Substitutions in a nanobody directed at a glutathione S-transferase N-terminal domain

A tyrosine on a helix, beside strands bearing isoleucine, leucine and histidine, marked the site on the target, the N-terminal domain of a glutathione S-transferase from Pseudomonadota. All structures and effects on binding were a prediction model's presumably reasonable guesses, and none was measured.

Target sequence: MIKAVLLKIFREGVGGLMAFVSFLTSPRKIKRTPETQLLADKKVESMSLYQYFACPFCIKTRRAVHRLNIPMEYRDAQHRDSEHRNTLEQEGGQIKVPCLRIDHGDETTWLYESNDIIAYLNQQFDPSLEAALQQS

Starting nanobody (VHH): EVQLVESGGGLVQPGGSLTLSCAASGFVFRIYTLAWYRQAPGKKRELVAGINSNGRTTYMDSVKGRFTISRDNAKNSVYLQMNSLRAEDTAVYYCAAKDVLGPDYDYWGQGTLVTVSS

The predicted pose of the binder on its target:
């Protein structure tokens, strides 16, 4: 009985600690100098994120964008009459979100899959990750 | 860690064929432009073939019709099929990757030697 009560207290305490730690470790925005922030803001102008507001994968992606502290243009593709939904289908090739659109000159690249989108954005905008890649 | 590892080089007779492979890791492969460059002794490195994220290809004039670049995004790999090889194709061949937004190739392999000799 005493061991079972102590185990329950331990489990609930660990759960509470994990929730508290999760709250304390909520994503914070990357801080940049004004000069490097202007460069980041300019780079992201070529990008837009096609998404549904309540989609779990889209939420995960928007949290990553929030941490990267970049003014990503969000395009809602949820509604059938949406011009963005039509563009995603016709030019992207499928109605699947999240999808990162990257415009470069006369061409457009469509990157699907939230994990790939997040990995690419981290490579483009996270200074600590960029430094690690340059060392290899 | 970003890696580009070439393979498939070797000695081949004129008129022969060879397939080069490049395995990539450490970056989001499918949105990068991939290319094969080559450098012969005493010459500048030159673009042989490129393939962008949309699958569009480019070739230098001297290899058109003989070489084919392709990519397999599921295997994170790019290939160069070289047919009708000539002595002038002798060089070290390099795999390179360029970000879709970048002006230059940022990632390079160590190279694989192709020797075309009778």
């Amino acid at each position: 009985m005493i061991k079972a009560v102590l185990l329950k207290i331990f489990r609930e305490g660990v759960g509470g600690l994990m929730a508290f730690v999760s709250f304390l470790t909520s994503p914070r925005k990357i801080k940049r100098t004004p000069e490097t922030q202007l460069l980041a803001d300019k780079k992201v102008e070529s990008m837009s994120l096609y998404q549904y507001f309540a989609c779990p994968f889209c939420i995960k992606t928007r949290r990553a964008v929030h941490r990267l502290n970049i003014p990503m243009e969000y395009r809602d593709a949820q509604h059938r009459d949406s011009e963005h939904r039509n563009t995603l289908e016709q030019e992207g090739g499928q109605i699947k979100v999240p999808c990162l659109r990257i415009d470069h000159g006369d061409e457009t690249t469509w990157l699907y899959e939230s994990n790939d989108i997040i990995a690419y954005l981290n490579q483009q905008f996270d200074p600590s990750l960029e430094a690690a890649l340059q060392q290899s | 860690e970003v890696q580009l590892v070439e393979s498939g080089g070797g000695l081949v007779q004129p008129g022969g064929s060879l397939t080069l492979s490049c395995a990539a890791s450490g970056f989001v492969f499918r949105i990068y432009t991939l290319a094969w460059y080559r450098q012969a002794p005493g010459k500048k490195r030159e673009l042989v073939a490129g393939i962008n994220s949309n699958g569009r290809t480019t070739y230098m004039d001297s290899v058109k019709g003989r070489f084919t670049i392709s990519r397999d995004n599921a295997k994170n790999s790019v290939y160069l099929q070289m047919n009708s090889l000539r002595a002038e194709d002798t060089a070290v061949y390099y795999c390179a990757a360029k970000d879709v937004l970048g002006p230059d190739y940022d990632y390079w392999g160590q190279g694989t030697l192709v020797t075309v000799s009778s």

Residues were numbered sequentially along each chain, without an antibody scheme. All substitutions were in the binder, and each variant was compared with its parent, the best design up to that point.

(1) G55D and G102A replaced glycines in CDR2 and CDR3 that had no stable target contact. As a result, predicted affinity was neither appreciably gained nor lost, and the parent was kept. Neither new side chain engaged the target, which probably explained the tolerance.

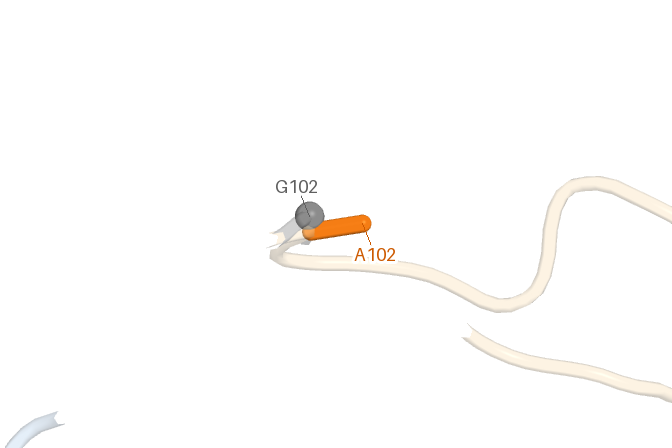
G102A, with no target residue near enough to draw; close-ups show old side chains in gray, new ones in orange and target residues in blue. Throughout, dashed lines are the polar contacts of just the one model drawn; some don't hold up in repeat predictions, and the text doesn't count them.

(2) S53Q replaced a CDR2 serine hydrogen-bonded to target Thr109, and D99W a CDR3 aspartate hydrogen-bonded to target Tyr120 and Gln124. The variant lost much predicted affinity and was discarded. It could not be placed reliably, but tryptophan is bulky and cannot accept hydrogen bonds as a carboxylate does.

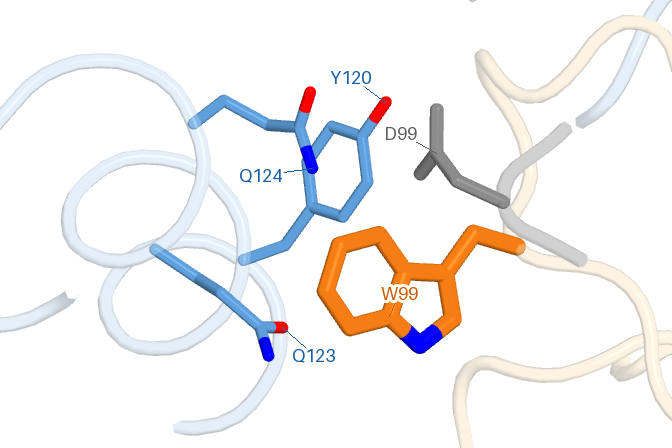
D99W with target Tyr120, Gln123 and Gln124.

(3) Y32F in CDR1 and N54K in CDR2 accompanied G102A. Binder Tyr32 had grazed target Gln123 and Gln124, and Asn54 target Glu107 and Thr108. The substitutions made little difference to modelled binding and were not retained. Phe32 brushed target Tyr120, Lys54 hydrogen-bonded to the target's Thr108 backbone, and binder Arg30 gained bonds to target Tyr112 and Asp116. Lost contacts with target Glu107, Thr109 and Leu111 may have offset these gains.

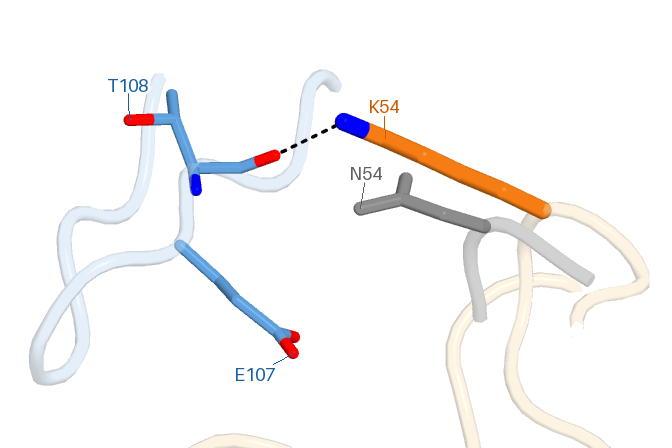
N54K with target Glu107 and Thr108.

(4) D99W and L101V altered CDR3, where the aspartate had bonded to target Tyr120 and Gln124 and the leucine had rested against target Ile102. According to the model, the pair probably lowered affinity greatly, and the parent stood. No dependable complex emerged. The recurrence of D99W cast suspicion on it without clearing L101V.

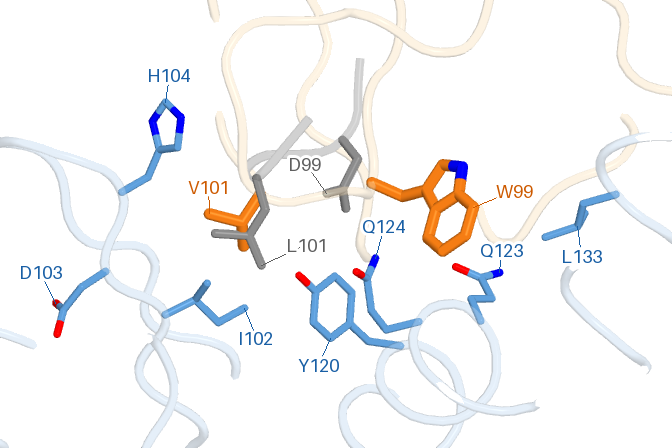
L101V and D99W with target residues including Ile102, His104, Tyr120 and Gln124.

(5) N52T, N54H and L101F replaced, respectively, a hydrogen-bond partner of target Glu107, a marginal contact near target Thr108, and the leucine against target Ile102. With these substitutions the complex was expected to form less readily, and they were dropped. The binder's placement was uncertain, so contacts could not explain the loss.

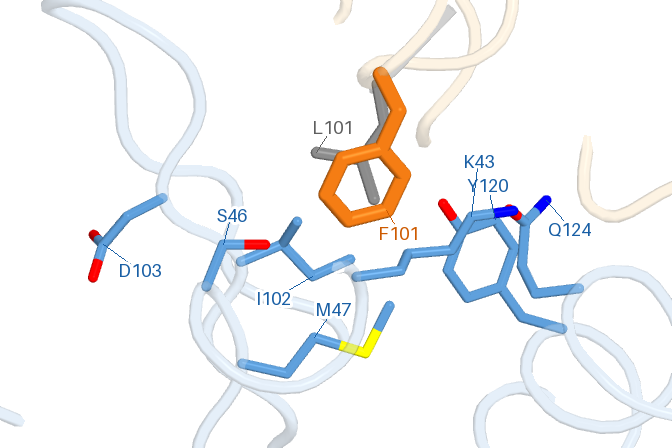
L101F with target residues including Lys43, Met47 and Ile102.

(6) G26V and V28W enlarged two CDR1 residues. Gly26 had skimmed target Leu133, whereas Val28 had nestled among target Leu111, Asp116, Ala119 and Tyr120. Introduced into the parent, they produced a large predicted loss of binding and were rejected. No trustworthy arrangement was found; tryptophan may have been too large for the space valine filled.

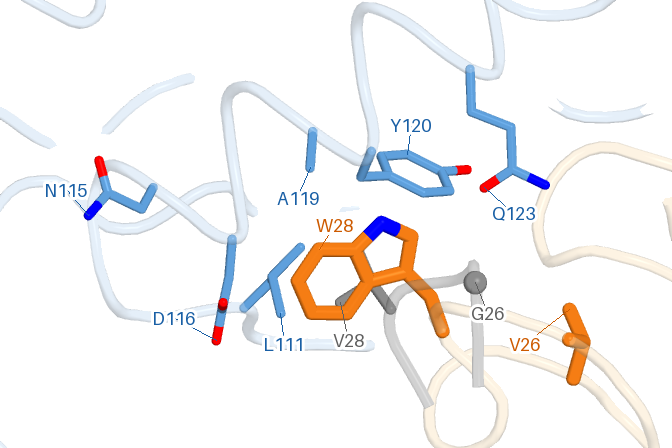
V28W and G26V with target residues including Leu111, Asp116, Ala119 and Tyr120.

(7) Y32T removed the ring near target Gln123 and Gln124, and V100Q replaced a CDR3 valine lying against target Ile102 and His104. As a result, much predicted affinity was lost, and the parent remained. The binding geometry was unresolved, although a polar amide would plausibly suit the target's isoleucine poorly.

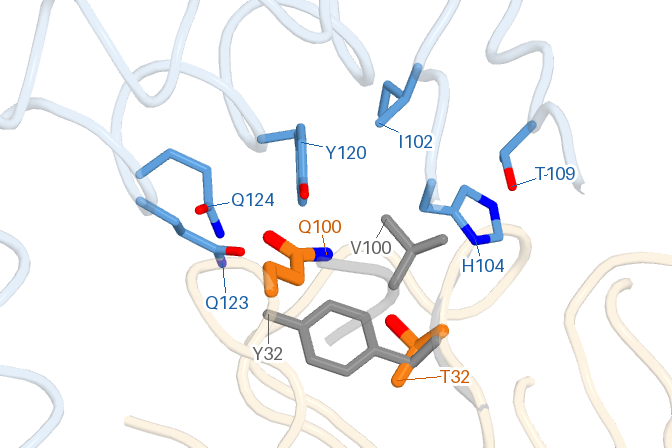
V100Q and Y32T laid onto the parent's pose, with target residues including Ile102, His104 and Tyr120.

(8) R30K replaced a CDR1 arginine that touched target Leu111 and hydrogen-bonded to the target's Trp110 backbone. In CDR3, V100P replaced the valine against target Ile102 and His104, and P103D a proline without lasting contact. The variant gained substantially in predicted affinity and became the parent. Lys30 formed a salt bridge with target Asp116, Pro100 lay against target Ile102 and Tyr120, and binder Asp103 hydrogen-bonded to target His104. Binder Leu101 also reached target Lys43 and bonded through its backbone to His104, while binder Ser53 lost its hydrogen bond. Charge pairing and a stiffer, better anchored CDR3 may both have helped, but their contributions were not separated.

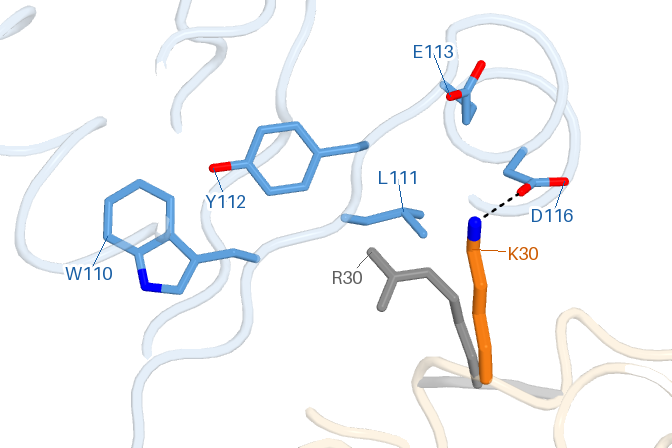
R30K with target residues including Trp110, Leu111 and Asp116.

(9) Y32F removed the hydroxyl of a tyrosine now hydrogen-bonded to target Gln123, and S53N replaced a serine only just touching target Thr109. The pair made the nanobody bind better in the prediction and was carried forward. Phe32 settled against target Tyr120, Asn53 remained marginal, and binder Lys30 left target Leu111. Aromatic packing was a plausible cause. Since variant 3 also contained Y32F, any benefit apparently depended on the accompanying residues.

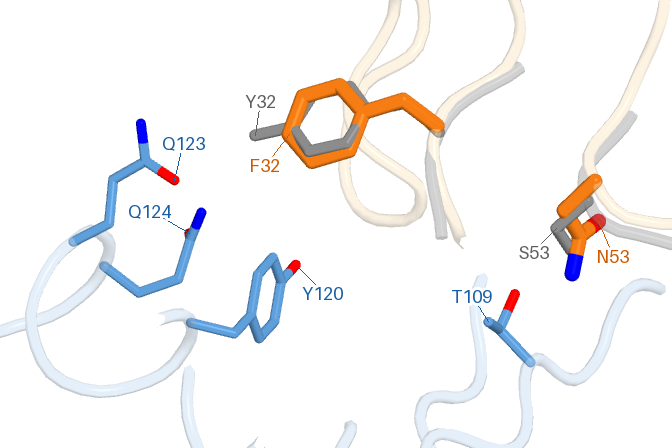
Y32F and S53N with target Thr109, Tyr120, Gln123 and Gln124.

(10) V28I enlarged the valine against target Leu111, Ala119 and Tyr120, while L101V shortened the leucine now spanning target Lys43, Met47 and Ile102. Per the model, the pair probably lowered affinity, and it was not kept. Ile28 lost target Ala119, and Val101 retained only the backbone bond to target His104. Side-chain shape, beyond hydrophobicity, seemed to matter at one or both positions.

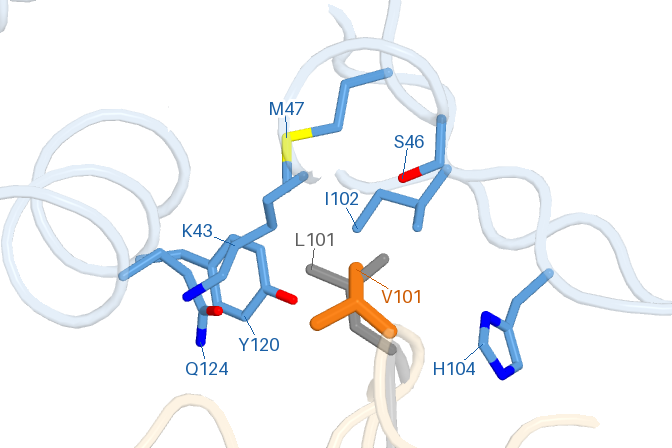
L101V with target residues including Lys43, Met47, Ile102 and His104.

(11) G26D, F27G and I31V altered CDR1. The Gly26 backbone had bonded to target Gln123, which Phe27 grazed, and Ile31 had covered target Thr109, Leu111 and Tyr120. The complex was predicted to form far less readily, so the parent stayed. Asp26 and Gly27 made no stable contact, Val31 lost target Thr109, and binder Phe32 left target Tyr120. New bonds to target Trp110 and Glu107 apparently could not compensate for a loosened CDR1.

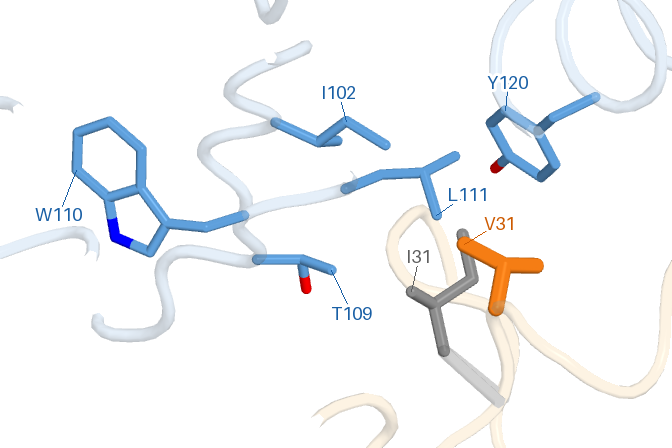
I31V with target residues including Thr109, Leu111 and Tyr120.

(12) L101G removed the side chain against target Lys43, Met47 and Ile102, and G102R replaced a glycine brushing target His104. In the parent, they produced a large loss in computed binding and were discarded. The binder could not be positioned with confidence; lost nonpolar packing or crowding by arginine could have been responsible.

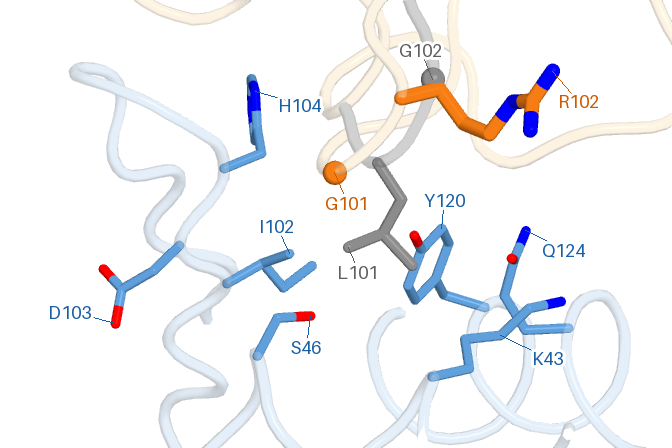
L101G and G102R with target residues including Lys43, Ile102 and His104.

(13) I31V, D99W and P100V each replaced a residue touching target Tyr120. As a result, predicted affinity fell sharply, and the parent was retained. No reliable contacts could be read. Every variant containing D99W fared similarly, consistent with a need for the aspartate's hydrogen bonds, although the substitution was never tested alone.

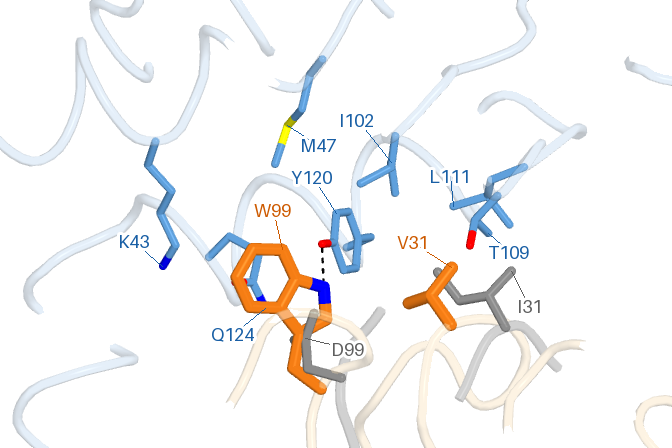
I31V and D99W with target residues including Thr109, Leu111, Tyr120 and Gln124.

(14) N53L and G102S changed residues in glancing contact with target Thr109 and His104, respectively. The variant lost predicted affinity and was set aside. Both light contacts persisted, leaving the loss unexplained.

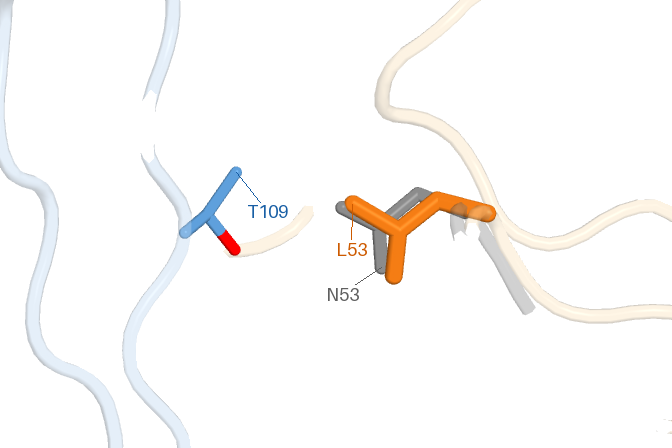
N53L with target Thr109.

(15) F32Y and D103P restored starting residues, replacing the ring against target Tyr120 and the aspartate bonded to target His104. They made modelled binding far worse and were not adopted. Tyr32 only skimmed the target helix, and Pro103 made no hydrogen bond to the histidine. Either loss may have mattered, despite added packing by binder Lys30 and Leu101.

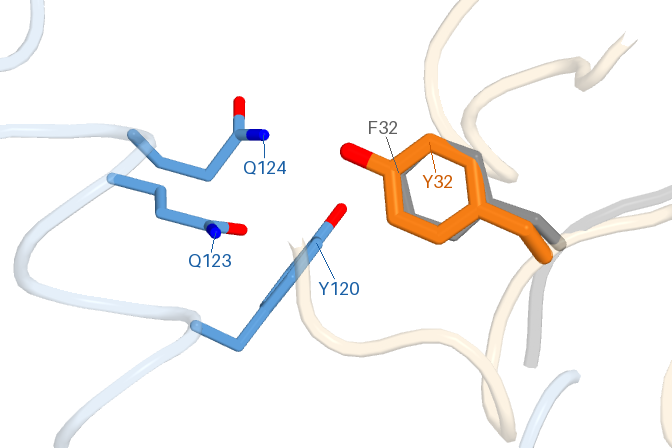
F32Y with target Tyr120, Gln123 and Gln124.

(16) V28T and L101V changed the residues lying against target Leu111 and Ile102, respectively, and Y107G removed a CDR3 ring without persistent contact. The model indicated that they probably lowered affinity greatly, and the parent stood. No credible placement resulted. A hydroxyl in a nonpolar patch, shorter reach or a destabilized loop could each have contributed.

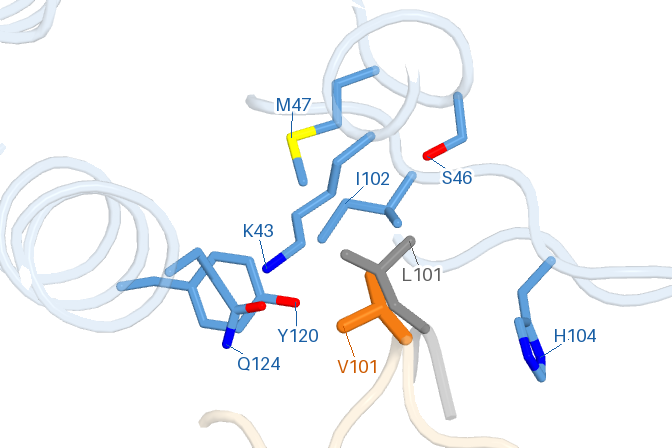
L101V with target residues including Lys43, Met47 and Ile102.

(17) T58N in CDR2 and D106G in CDR3 replaced residues that did not engage the target, and G102A the glycine beside target His104. The complex was expected to form about as readily, and the parent was kept. Ala102 stayed in light contact and the others stayed clear, suggesting tolerant positions, although binder Pro100 slipped away from target Tyr120.

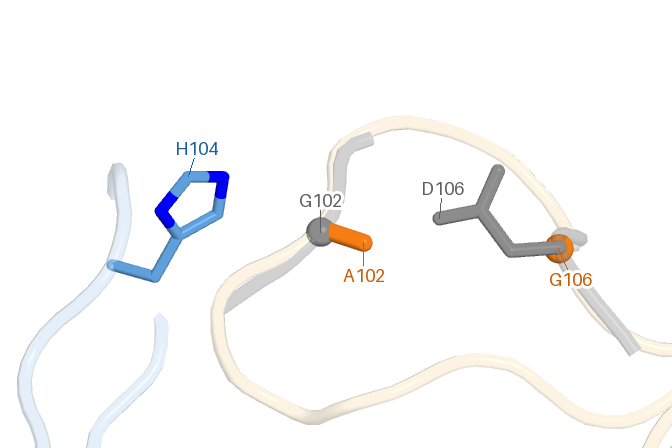
G102A and D106G with target His104.

(18) F32R and D103L replaced the ring against target Tyr120 and the aspartate bonded to target His104. Introduced into the parent, they produced a large predicted loss of binding and were rejected. Neither new residue held a contact, and binder Leu101 exchanged packing with target Met47 for His104. As in variant 15, losing the aromatic contact, the hydrogen bond or both was the likely cause.

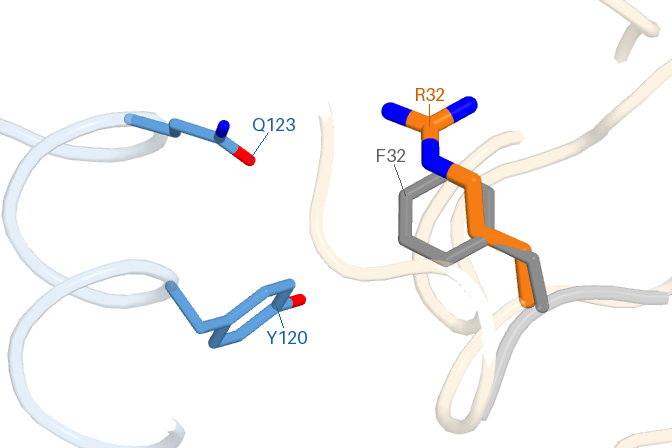
F32R with target Tyr120 and Gln123.

The best design was variant 9, carrying R30K, Y32F, S53N, V100P and P103D. It was predicted to bind far better than the starting nanobody, and its interface was modelled with moderate confidence.

Final sequence: EVQLVESGGGLVQPGGSLTLSCAASGFVFKIFTLAWYRQAPGKKRELVAGINNNGRTTYMDSVKGRFTISRDNAKNSVYLQMNSLRAEDTAVYYCAAKDPLGDDYDYWGQGTLVTVSS

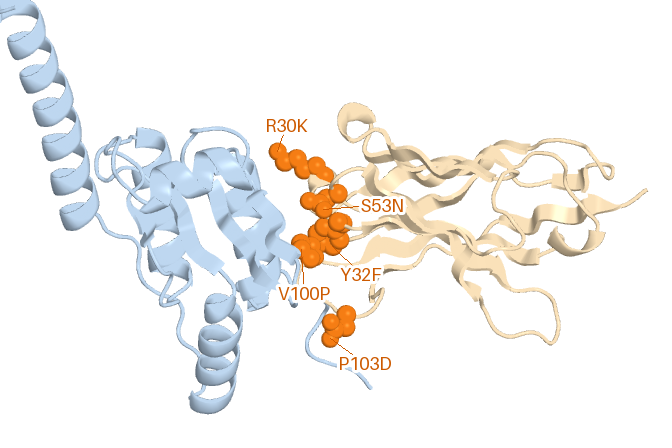
The final complex, with the target in pale blue, the binder in pale orange and side chains differing from the start as orange spheres.

Overall, the predictions favored a binder that surrounded target Tyr120 and the neighboring Leu111 and Ile102 with closely fitting nonpolar side chains: a small valine at binder position 28, isoleucine at 31, phenylalanine at 32 and proline at 100. Leucine at 101 had the reach to extend this patch to target Lys43 and Met47. The favored polar anchors were binder Lys30 to target Asp116, binder Asp99 to target Tyr120 and Gln124, binder Asp103 to target His104, and the binder's Gly26 backbone to target Gln123.

Because substitutions always came in groups, these preferences remained inferences. The predictions tolerated the changes tried at binder positions 55, 58 and 106, as well as alanine at 102. They disfavored variants with tryptophan at 99, larger or polar residues at 28, a shorter side chain at 31, polar residues in place of Phe32 or at 100, or replacements for Gly26, Leu101 or Asp103.